The target is the human adapter protein SH3BGRL.

Target sequence: VIRVYIASSSGSTAIKKKQQDVLGFLEANKIGFEEKDIAANEENRKWMRENVPENSRPATGYPLPPQIFNESQYRGDYDAFFEARENNAVYAFLGLTAPPGSKEAEVQAKQQA

Starting antibody Fv, with heavy (H:) and light (L:) chains each numbered sequentially: VH: EVQLVESGAEVKKPGSSVKVSCKASGGTFSNYAISWVRQAPGQGPEWMGGIIPILGIAKYAPKFQGRVTITADDFAGTVYMELSSLRSEDTAMYYCAKDSSGWYDFDYWGKGTTVTVSS VL: QSVLTQPPSVSAAPGQKVTISCSGSSSNIGNDYVSWYQQLPGTAPKLLIYENNKRPSGIPDRFSGSKSGTSATLGITGLQTGDEANYYCGTWDSSLSAYVVFGGGTKLTVL

The predicted pose of the binder on its target:
Amino acid sequence: VIRVYIASSSGSTAIKKKQQDVLGFLEANKIGFEEKDIAANEENRKWMRENVPENSRPATGYPLPPQIFNESQYRGDYDAFFEARENNAVYAFLGLTAPPGSKEAEVQAKQQA
Amino acid sequence: EVQLVESGAEVKKPGSSVKVSCKASGGTFSNYAISWVRQAPGQGPEWMGGIIPILGIAKYAPKFQGRVTITADDFAGTVYMELSSLRSEDTAMYYCAKDSSGWYDFDYWGKGTTVTVSS
Amino acid sequence: QSVLTQPPSVSAAPGQKVTISCSGSSSNIGNDYVSWYQQLPGTAPKLLIYENNKRPSGIPDRFSGSKSGTSATLGITGLQTGDEANYYCGTWDSSLSAYVVFGGGTKLTVL
Repeated sequence: VIRVYIASSSGSTAIKKKQQDVLGFLEANKIGFEEKDIAANEENRKWMRENVPENSRPATGYPLPPQIFNESQYRGDYDAFFEARENNAVYAFLGLTAPPGSKEAEVQAKQQA
Repeated sequence: EVQLVESGAEVKKPGSSVKVSCKASGGTFSNYAISWVRQAPGQGPEWMGGIIPILGIAKYAPKFQGRVTITADDFAGTVYMELSSLRSEDTAMYYCAKDSSGWYDFDYWGKGTTVTVSS
Repeated sequence: QSVLTQPPSVSAAPGQKVTISCSGSSSNIGNDYVSWYQQLPGTAPKLLIYENNKRPSGIPDRFSGSKSGTSATLGITGLQTGDEANYYCGTWDSSLSAYVVFGGGTKLTVL
């Protein structure tokens, strides 16, 4: 299952919008997911911090939500998600099989040819 | 490098409130956590609470829940601590401290500011 | 009545070594990272050890930290008169709501 770590209490317009873009995409495409709120649950904050890879952390400070996992496998942050969406590679980014007949499945078939 | 500067020393009467500020060099907090820690004369440090300004997450020690409010103005790069219903045992040095790791390992401390509560 | 218990004082001669203990519980040291702070007279605390055994830049390797079960230990070797200070352990406690706790402190005297 896809897990998206978010901060419900963030006052940052940028963070709120990025979180909404990710969650809205998953909902619109009927991709199953769980929200993990780091503001409401300290164990979620601890887990996210421990499981975002060192090379994906900012040079200083705290890794910012949204952070996207498939089960316990780190998939990326908002920028990685945005880039995957722009390239019709969101299912691959999430570690999921693209639906048959989708544009992403079409792109993958063409690249293998 | 971050420098933290607390507002000036205060003398207050019992029953009043105090609001102390902490300003970071460079004008903004990024995704740091900022905490308030006090130390009464001859005593060890005592964590009052902390905030991660960009995330809007504030936590308070149980002892201070209901009397302390910690807020941030991220645009001004300033964190505030307000302690209400002051009494003589609140006389202490008050520090702001930065935690860059998110584990409350306070790697940078201000010089502290004194709050004295006397009649 | 600190959640974290430290000996009130320790002493040793210059050049010797000393250890300072910090006893907690499964709700704090047993489950979370421990940090150590040095406080010289008239100054703010200074981080010596974080994440149980790591040193910030500028802290000499004669300062070391370790953790076993619900106890943590600060080790100081090659004692210098400038090490005379109060030392505090710190960690998260999750027993009520997650919050930071410090030990009551240990005064190190270098004789």

Nothing here is measured in a lab: both the structures and the effects of substitutions are computed predictions.

## Step 1: Across the heavy-chain loops

We begin with H:N31H, H:I52Q, H:I57L and H:S101Y. H:Asn31 rests against the target's Gly61 and Leu64 (target residues carry no prefix). H:Ile52 grazes Arg45, H:Ile57 meets Ile38 and Ala39, and H:Ser101 makes a backbone hydrogen bond to Arg49.

The combination is likely a setback, so the starting design remains the parent sequence, on which the next variant is built. The variant has no reliable placement on the target, leaving the cause unclear.

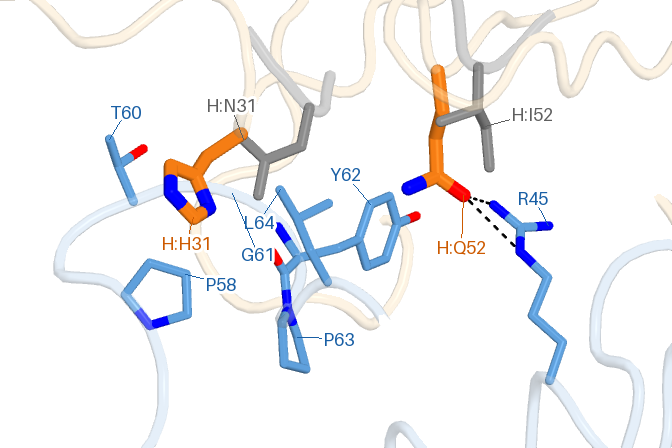
H:N31H near Gly61, Tyr62 and Leu64, together with H:I52Q and Arg45, with old side chains gray, new ones orange and target residues blue. Each close-up shows one of several predicted models, with close polar atoms joined by dashes; the text counts only contacts that most of the models share.

## Step 2: Two polar positions

Next come H:N31S, which shortens the residue beside Gly61 and Leu64, and L:D32N, which neutralizes an aspartate paired with Lys46.

Predicted binding deteriorates, and both are dropped. No trustworthy pose emerges, but asparagine cannot form a salt bridge, which may contribute.

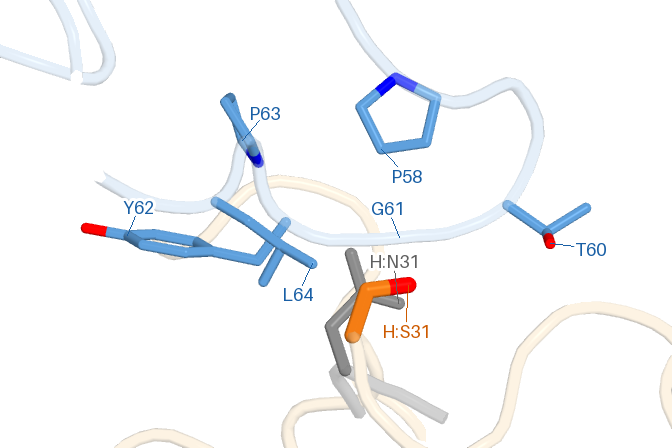
H:N31S with the target loop around Gly61, Tyr62 and Leu64.

## Step 3: Three hydrophobic side chains

This step combines H:L55Q, H:I57H and H:W103Y. H:Leu55 nestles among Ala7, Tyr62 and Pro65 while its backbone bonds to Ser9 and Ser10. H:Ile57 covers Ile38 and Ala39, and H:Trp103 lies along Lys46, Arg49 and Glu50.

As I read the prediction, this is a large loss for binding, and the parent sequence stays. The new pose is uncertain, though polar side chains plausibly suit the greasy patch under CDR-H2 poorly.

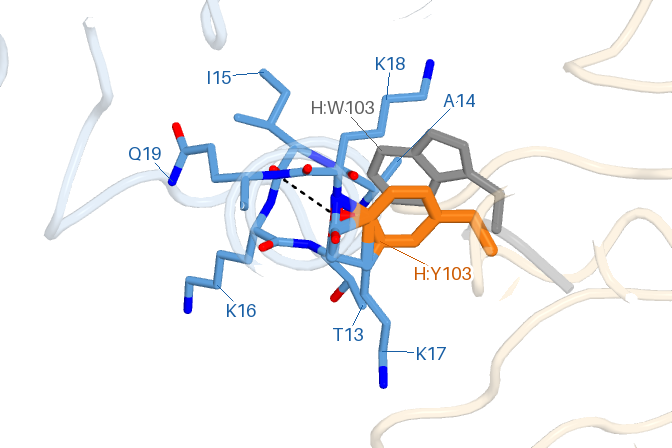
H:W103Y with target residues Thr13 through Gln19, the old binder overlaid on the new pose.

## Step 4: A proline and three acids

Here we have H:T28P, H:D105E, L:N31D and L:V100E. Only L:Asn31 touches the target consistently, through a backbone hydrogen bond to Lys46.

The computed strength of binding grows slightly, and all four carry forward. L:Asp31 keeps the hydrogen bond and adds a salt bridge to Lys46. A second acid beside that lysine is a reasonable explanation, although it is not tested alone.

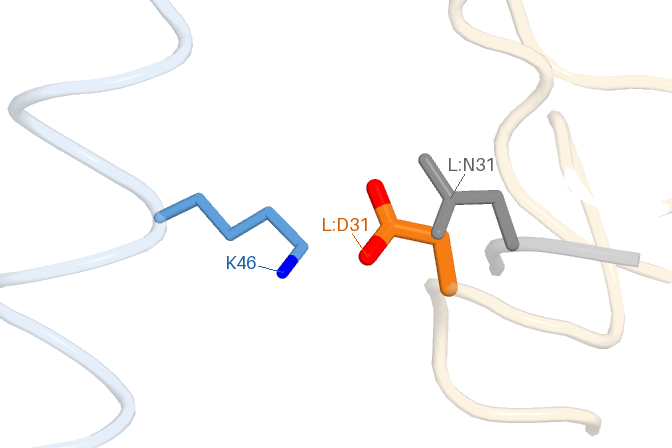
L:N31D beside the target's Lys46.

## Step 5: A larger ring in CDR-H3

H:Y104W replaces a tyrosine that hydrogen-bonds to Arg45.

This binder is predicted to engage the target about as tightly as the parent sequence, which stays. The tryptophan only brushes Arg45, while H:Lys59 gains a salt bridge to Glu42. The tyrosine's bond seems dispensable or easily offset.

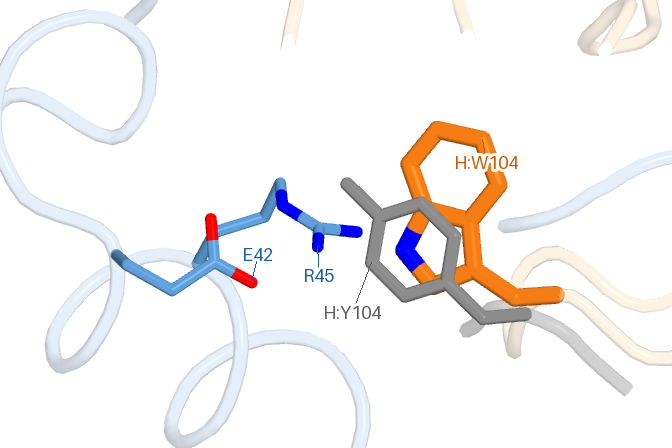
H:Y104W with Glu42 and Arg45.

## Step 6: The CDR-H2 tip and CDR-L2

The substitutions are H:L55V, H:G56S and L:K54A. In the parent sequence, H:Leu55 contacts Ile38 and Pro65, the H:Gly56 backbone bonds to Ser9, and L:Lys54 pairs with Glu54.

This set sharply weakens predicted affinity and is discarded. Without a dependable pose, we can only infer why: valine has less reach, serine may strain a turn suited to glycine, and alanine gives up a charge pair.

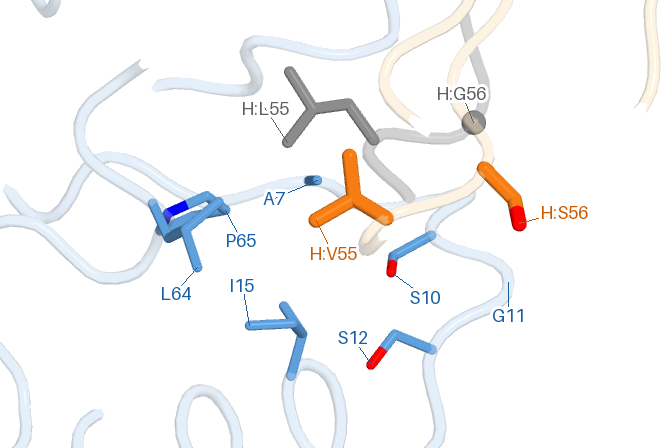
H:L55V and H:G56S with Ala7, Ser10, Ile15 and Pro65.

## Step 7: Swapping the aromatics

H:A58T accompanies H:W103Y and H:Y104W. H:Ala58 has no lasting target contact, H:Trp103 leans on Arg49, and H:Tyr104 bonds to Arg45.

The trio is likely an improvement and joins the parent sequence. H:Tyr103 still lies against Arg49, H:Trp104 skims Glu42 and Arg45, and H:Lys59 now presses against Glu42. H:Thr58 stays off the target, so the contacts offer no clear explanation.

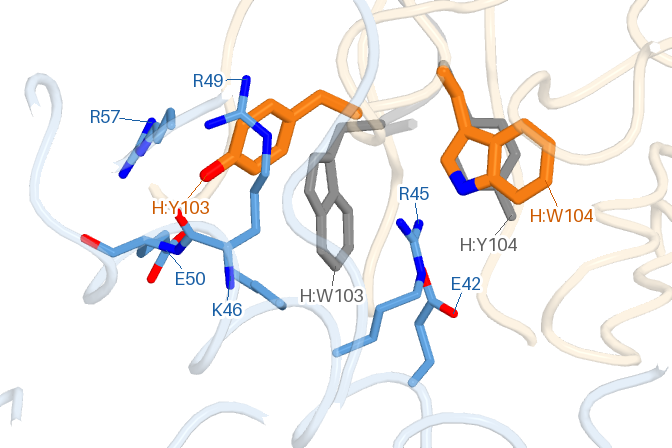
H:W103Y and H:Y104W with Glu42, Arg45, Lys46 and Arg49.

## Step 8: Substitutions in four loops

H:Y103W and H:W104Y reverse the swap, alongside H:S35H, H:I52M and L:S94R. The outgoing rings face Arg49, Glu42 and Arg45, and H:Ile52 contacts Arg45 and Tyr62. Neither serine steadily reaches the target.

Modelled binding remains comparable, so nothing is kept. H:Met52 retains the isoleucine's partners and H:Trp103 adds Lys46, but H:Ile54 loses Ile15 and Leu64. Gains and losses may cancel.

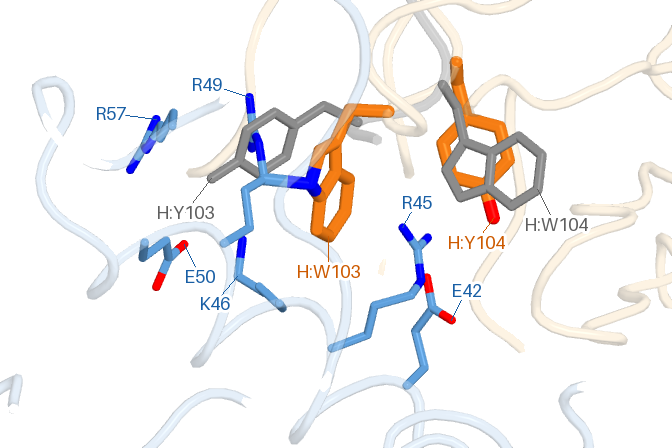
H:Y103W and H:W104Y with Glu42, Arg45, Lys46 and Arg49.

## Step 9: The aromatics and a shorter acid

H:Y103W and H:W104Y return, now with L:E51D, which trims a glutamate that just reaches Arg49.

To my eye, the prediction is a non-event for binding, and the parent sequence stands. H:Trp103 spreads across Arg45, Lys46, Arg49 and Tyr62, and H:Tyr104 bonds to Arg45. Meanwhile H:Ile52 loses Tyr62 and H:Leu55 loses Ala7, perhaps offsetting those additions.

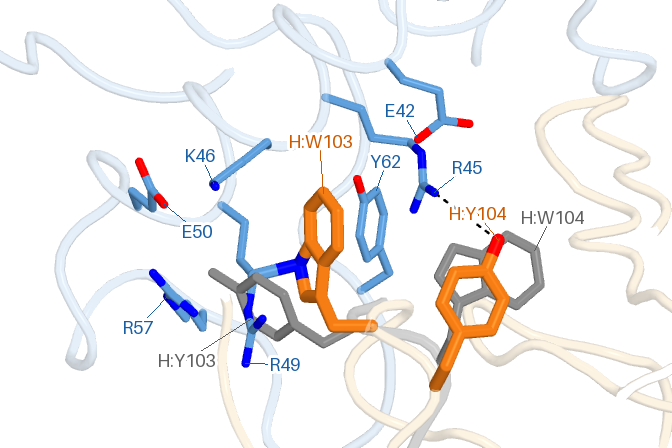
H:Y103W and H:W104Y with Arg45, Lys46, Arg49 and Tyr62.

## Step 10: The aromatics alone

Now H:Y103W and H:W104Y come by themselves, replacing the rings beside Arg49, Glu42 and Arg45.

The predicted strength of binding persists, leaving the parent sequence unchanged. H:Trp103 contacts Arg49 and Glu50, and H:Tyr104 bonds to Arg45. Since either ring order serves, H:A58T probably drives the gain in step 7, possibly by shaping CDR-H2.

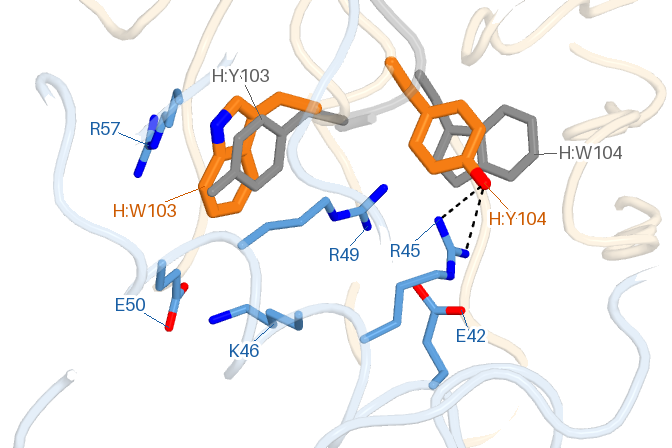
H:Y103W and H:W104Y with Arg45, Arg49 and Glu50.

## Step 11: Recombining earlier substitutions

This step joins H:I52M, H:Y103W, L:E51D and L:S94R. H:Ile52 sits against Arg45 and Tyr62, H:Tyr103 rests on Arg49, L:Glu51 grazes that arginine, and L:Ser94 has no regular partner.

This binder is expected to engage the target more tightly than the parent sequence, and replaces it. H:Met52 keeps the same neighbours, H:Trp103 spans Arg45, Lys46 and Arg49, and L:Tyr33 gains a hydrogen bond to Glu50. L:Asp51 falls out of contact, and L:Arg94 sits near the like-charged Lys46. The broader ring may help cover the helix, but each substitution has appeared in a neutral variant, so the credit goes to the combination.

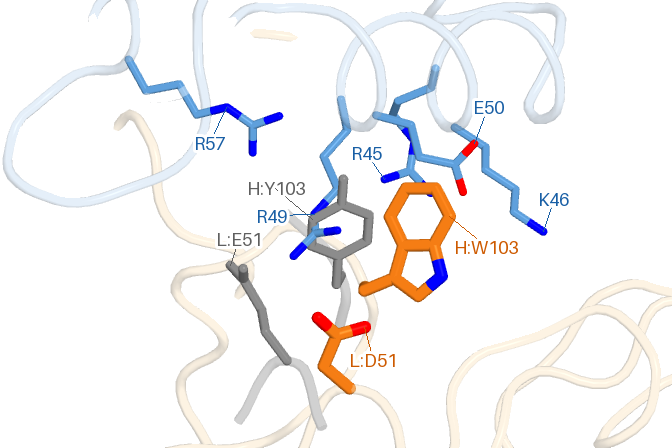
H:Y103W and L:E51D with Arg45, Lys46, Arg49 and Glu50.

## Step 12: Moving bulk along CDR-H3

H:S101W, H:W103Q and H:W104G rearrange the loop. The H:Ser101 backbone bonds to Arg49, H:Trp103 covers Arg45, Lys46 and Arg49, and H:Trp104 lightly touches Glu42 and Arg45.

The rearrangement leaves computed affinity about as is, and is not adopted. H:Trp101 settles against Met48, Arg49, Tyr62 and Pro63, H:Gln103 hydrogen-bonds to Glu42, and H:Gly104 loses contact. The new tryptophan may compensate for the two removed.

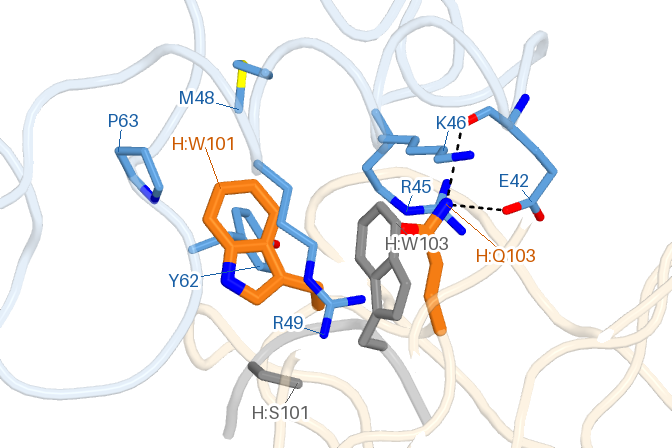
H:S101W and H:W103Q with Glu42, Met48, Arg49 and Tyr62.

## Step 13: CDR-H3 and CDR-L2

Next are H:G102D, H:W104Y and L:K54R. The H:Gly102 backbone bonds to Arg45, H:Trp104 skims Glu42 and Arg45, and L:Lys54 currently has no stable partner.

The set is likely a setback and is dropped. That is despite new salt bridges from H:Asp102 to Arg57 and from L:Arg54 to Glu54. Both H:Tyr104 and the H:Asp102 backbone now meet Arg49, suggesting that replacing glycine shifts the loop unfavorably.

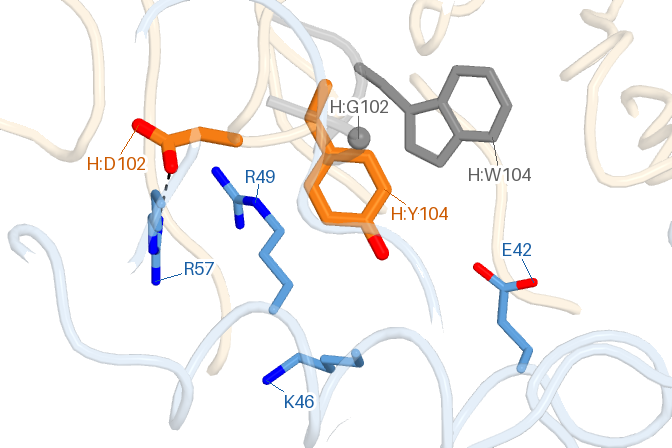
H:G102D and H:W104Y with Glu42, Lys46, Arg49 and Arg57, the old binder overlaid on the new pose.

## Step 14: CDR-H2 and CDR-L1

This variant carries H:I57L, H:K59Y, L:D32E and L:Y33E. H:Ile57 touches Ala39, H:Lys59 touches Glu42, L:Asp32 pairs with Lys46, and L:Tyr33 both rests on and hydrogen-bonds to Glu50.

Predicted binding deteriorates, so the parent sequence stays. H:Leu57 contacts Ile38 and Ala39, H:Tyr59 bonds to Glu42 and Arg45, and L:Glu32 keeps the salt bridge. However, L:Glu33 loses Glu50, and H:Asn31 loses contacts from Thr60 to Tyr62. Placing an acid near Glu50 is one plausible cause.

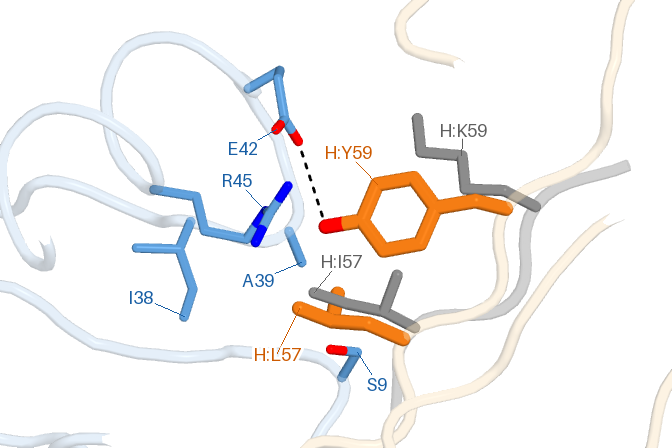
H:I57L and H:K59Y with Ile38, Ala39, Glu42 and Arg45.

## Step 15: At and behind the interface

H:W104Y and L:K54R reappear with H:S35H and L:G90A. Of the old residues, only H:Trp104 regularly reaches the target, brushing Glu42 and Arg45.

The way I see it, the prediction shows a gain for binding, and all four carry forward. H:Tyr104 lies against Glu42 and hydrogen-bonds to it, while L:Arg54 pairs with Glu54. H:His35 and L:Ala90 make no steady contact but might support the loops. The contrast with step 13 casts suspicion on H:G102D without isolating it.

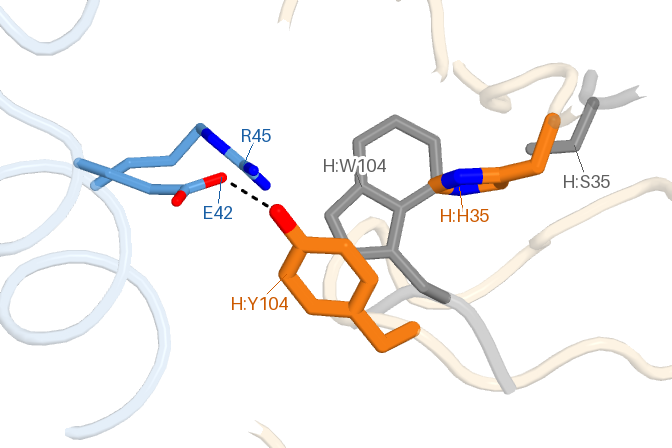
H:W104Y and H:S35H with Glu42 and Arg45.

## Step 16: Two small residues

H:G50E comes with the reversion L:A90G. Neither old residue has a lasting target contact.

The predicted strength of binding shrinks greatly, and both are rejected. H:Glu50 forms a salt bridge with Arg45, but that arginine loses its bond to H:Gly102 and ends up near the positive H:Lys59. H:Trp103 also loses Glu42. The glutamate may crowd the arrangement around Arg45, though losing L:Ala90 could matter too.

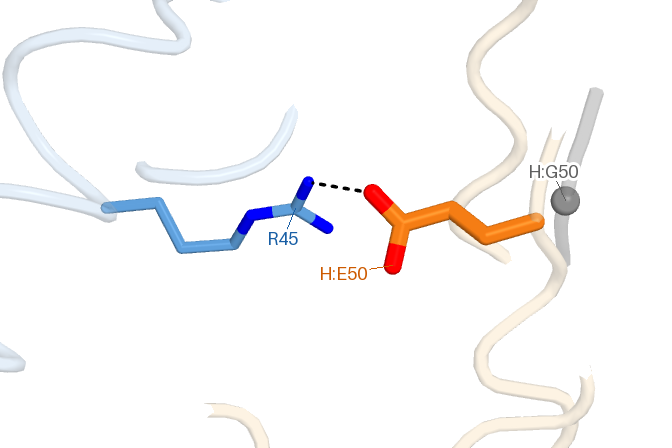
H:G50E beside the target's Arg45.

## What SH3BGRL wants from a binder

The best design comes from step 15 and is predicted to bind far better than the start, with a confidently modelled interface. It carries H:T28P, H:S35H, H:I52M, H:A58T, H:D105E, L:N31D, L:E51D, L:K54R, L:G90A, L:S94R and L:V100E.

Final sequence: VH: EVQLVESGAEVKKPGSSVKVSCKASGGPFSNYAIHWVRQAPGQGPEWMGGIMPILGITKYAPKFQGRVTITADDFAGTVYMELSSLRSEDTAMYYCAKDSSGWYEFDYWGKGTTVTVSS VL: QSVLTQPPSVSAAPGQKVTISCSGSSSNIGDDYVSWYQQLPGTAPKLLIYDNNRRPSGIPDRFSGSKSGTSATLGITGLQTGDEANYYCATWDRSLSAYEVFGGGTKLTVL

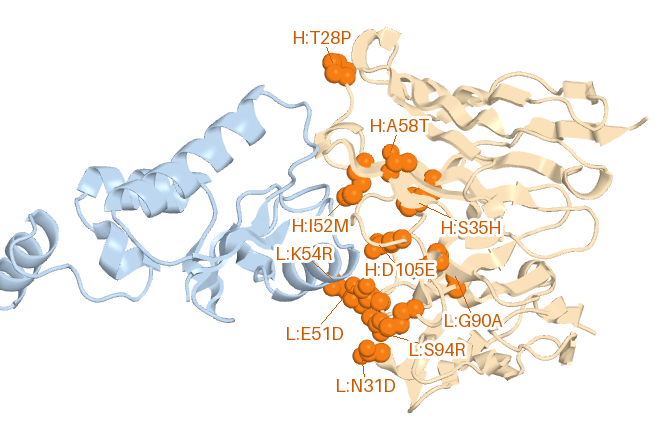
The final complex, with the target pale blue, the binder pale orange and side chains that differ from the start as orange spheres.

The predictions favor a hydrophobic CDR-H2: H:Met52 against Arg45 and Tyr62, H:Ile54 against Ile15, H:Leu55 among Ala7, Tyr62 and Pro65, and H:Ile57 over Ile38 and Ala39. Nearby, the polar H:Asn31 bonds to the backbone of Thr60 and Tyr62.

Along the charged helix, they favor aromatic bulk in CDR-H3, here H:Trp103 and H:Tyr104, with some freedom in its placement. Complementary charges surround it: L:Asp32 meets Lys46, H:Glu105 meets Arg49, and H:Lys59, L:Arg94 and L:Arg54 meet Glu42, Glu43 and Glu54, respectively. L:Tyr33 supplies a hydrogen bond to Glu50.

The predictions argue against shortening H:Leu55 or making it polar, neutralizing L:Asp32, making L:Tyr33 acidic, or enlarging H:Gly50, H:Gly56 or H:Gly102, although each warning rests on grouped substitutions. A new salt bridge appears to be a poor trade when it disturbs contacts already in place.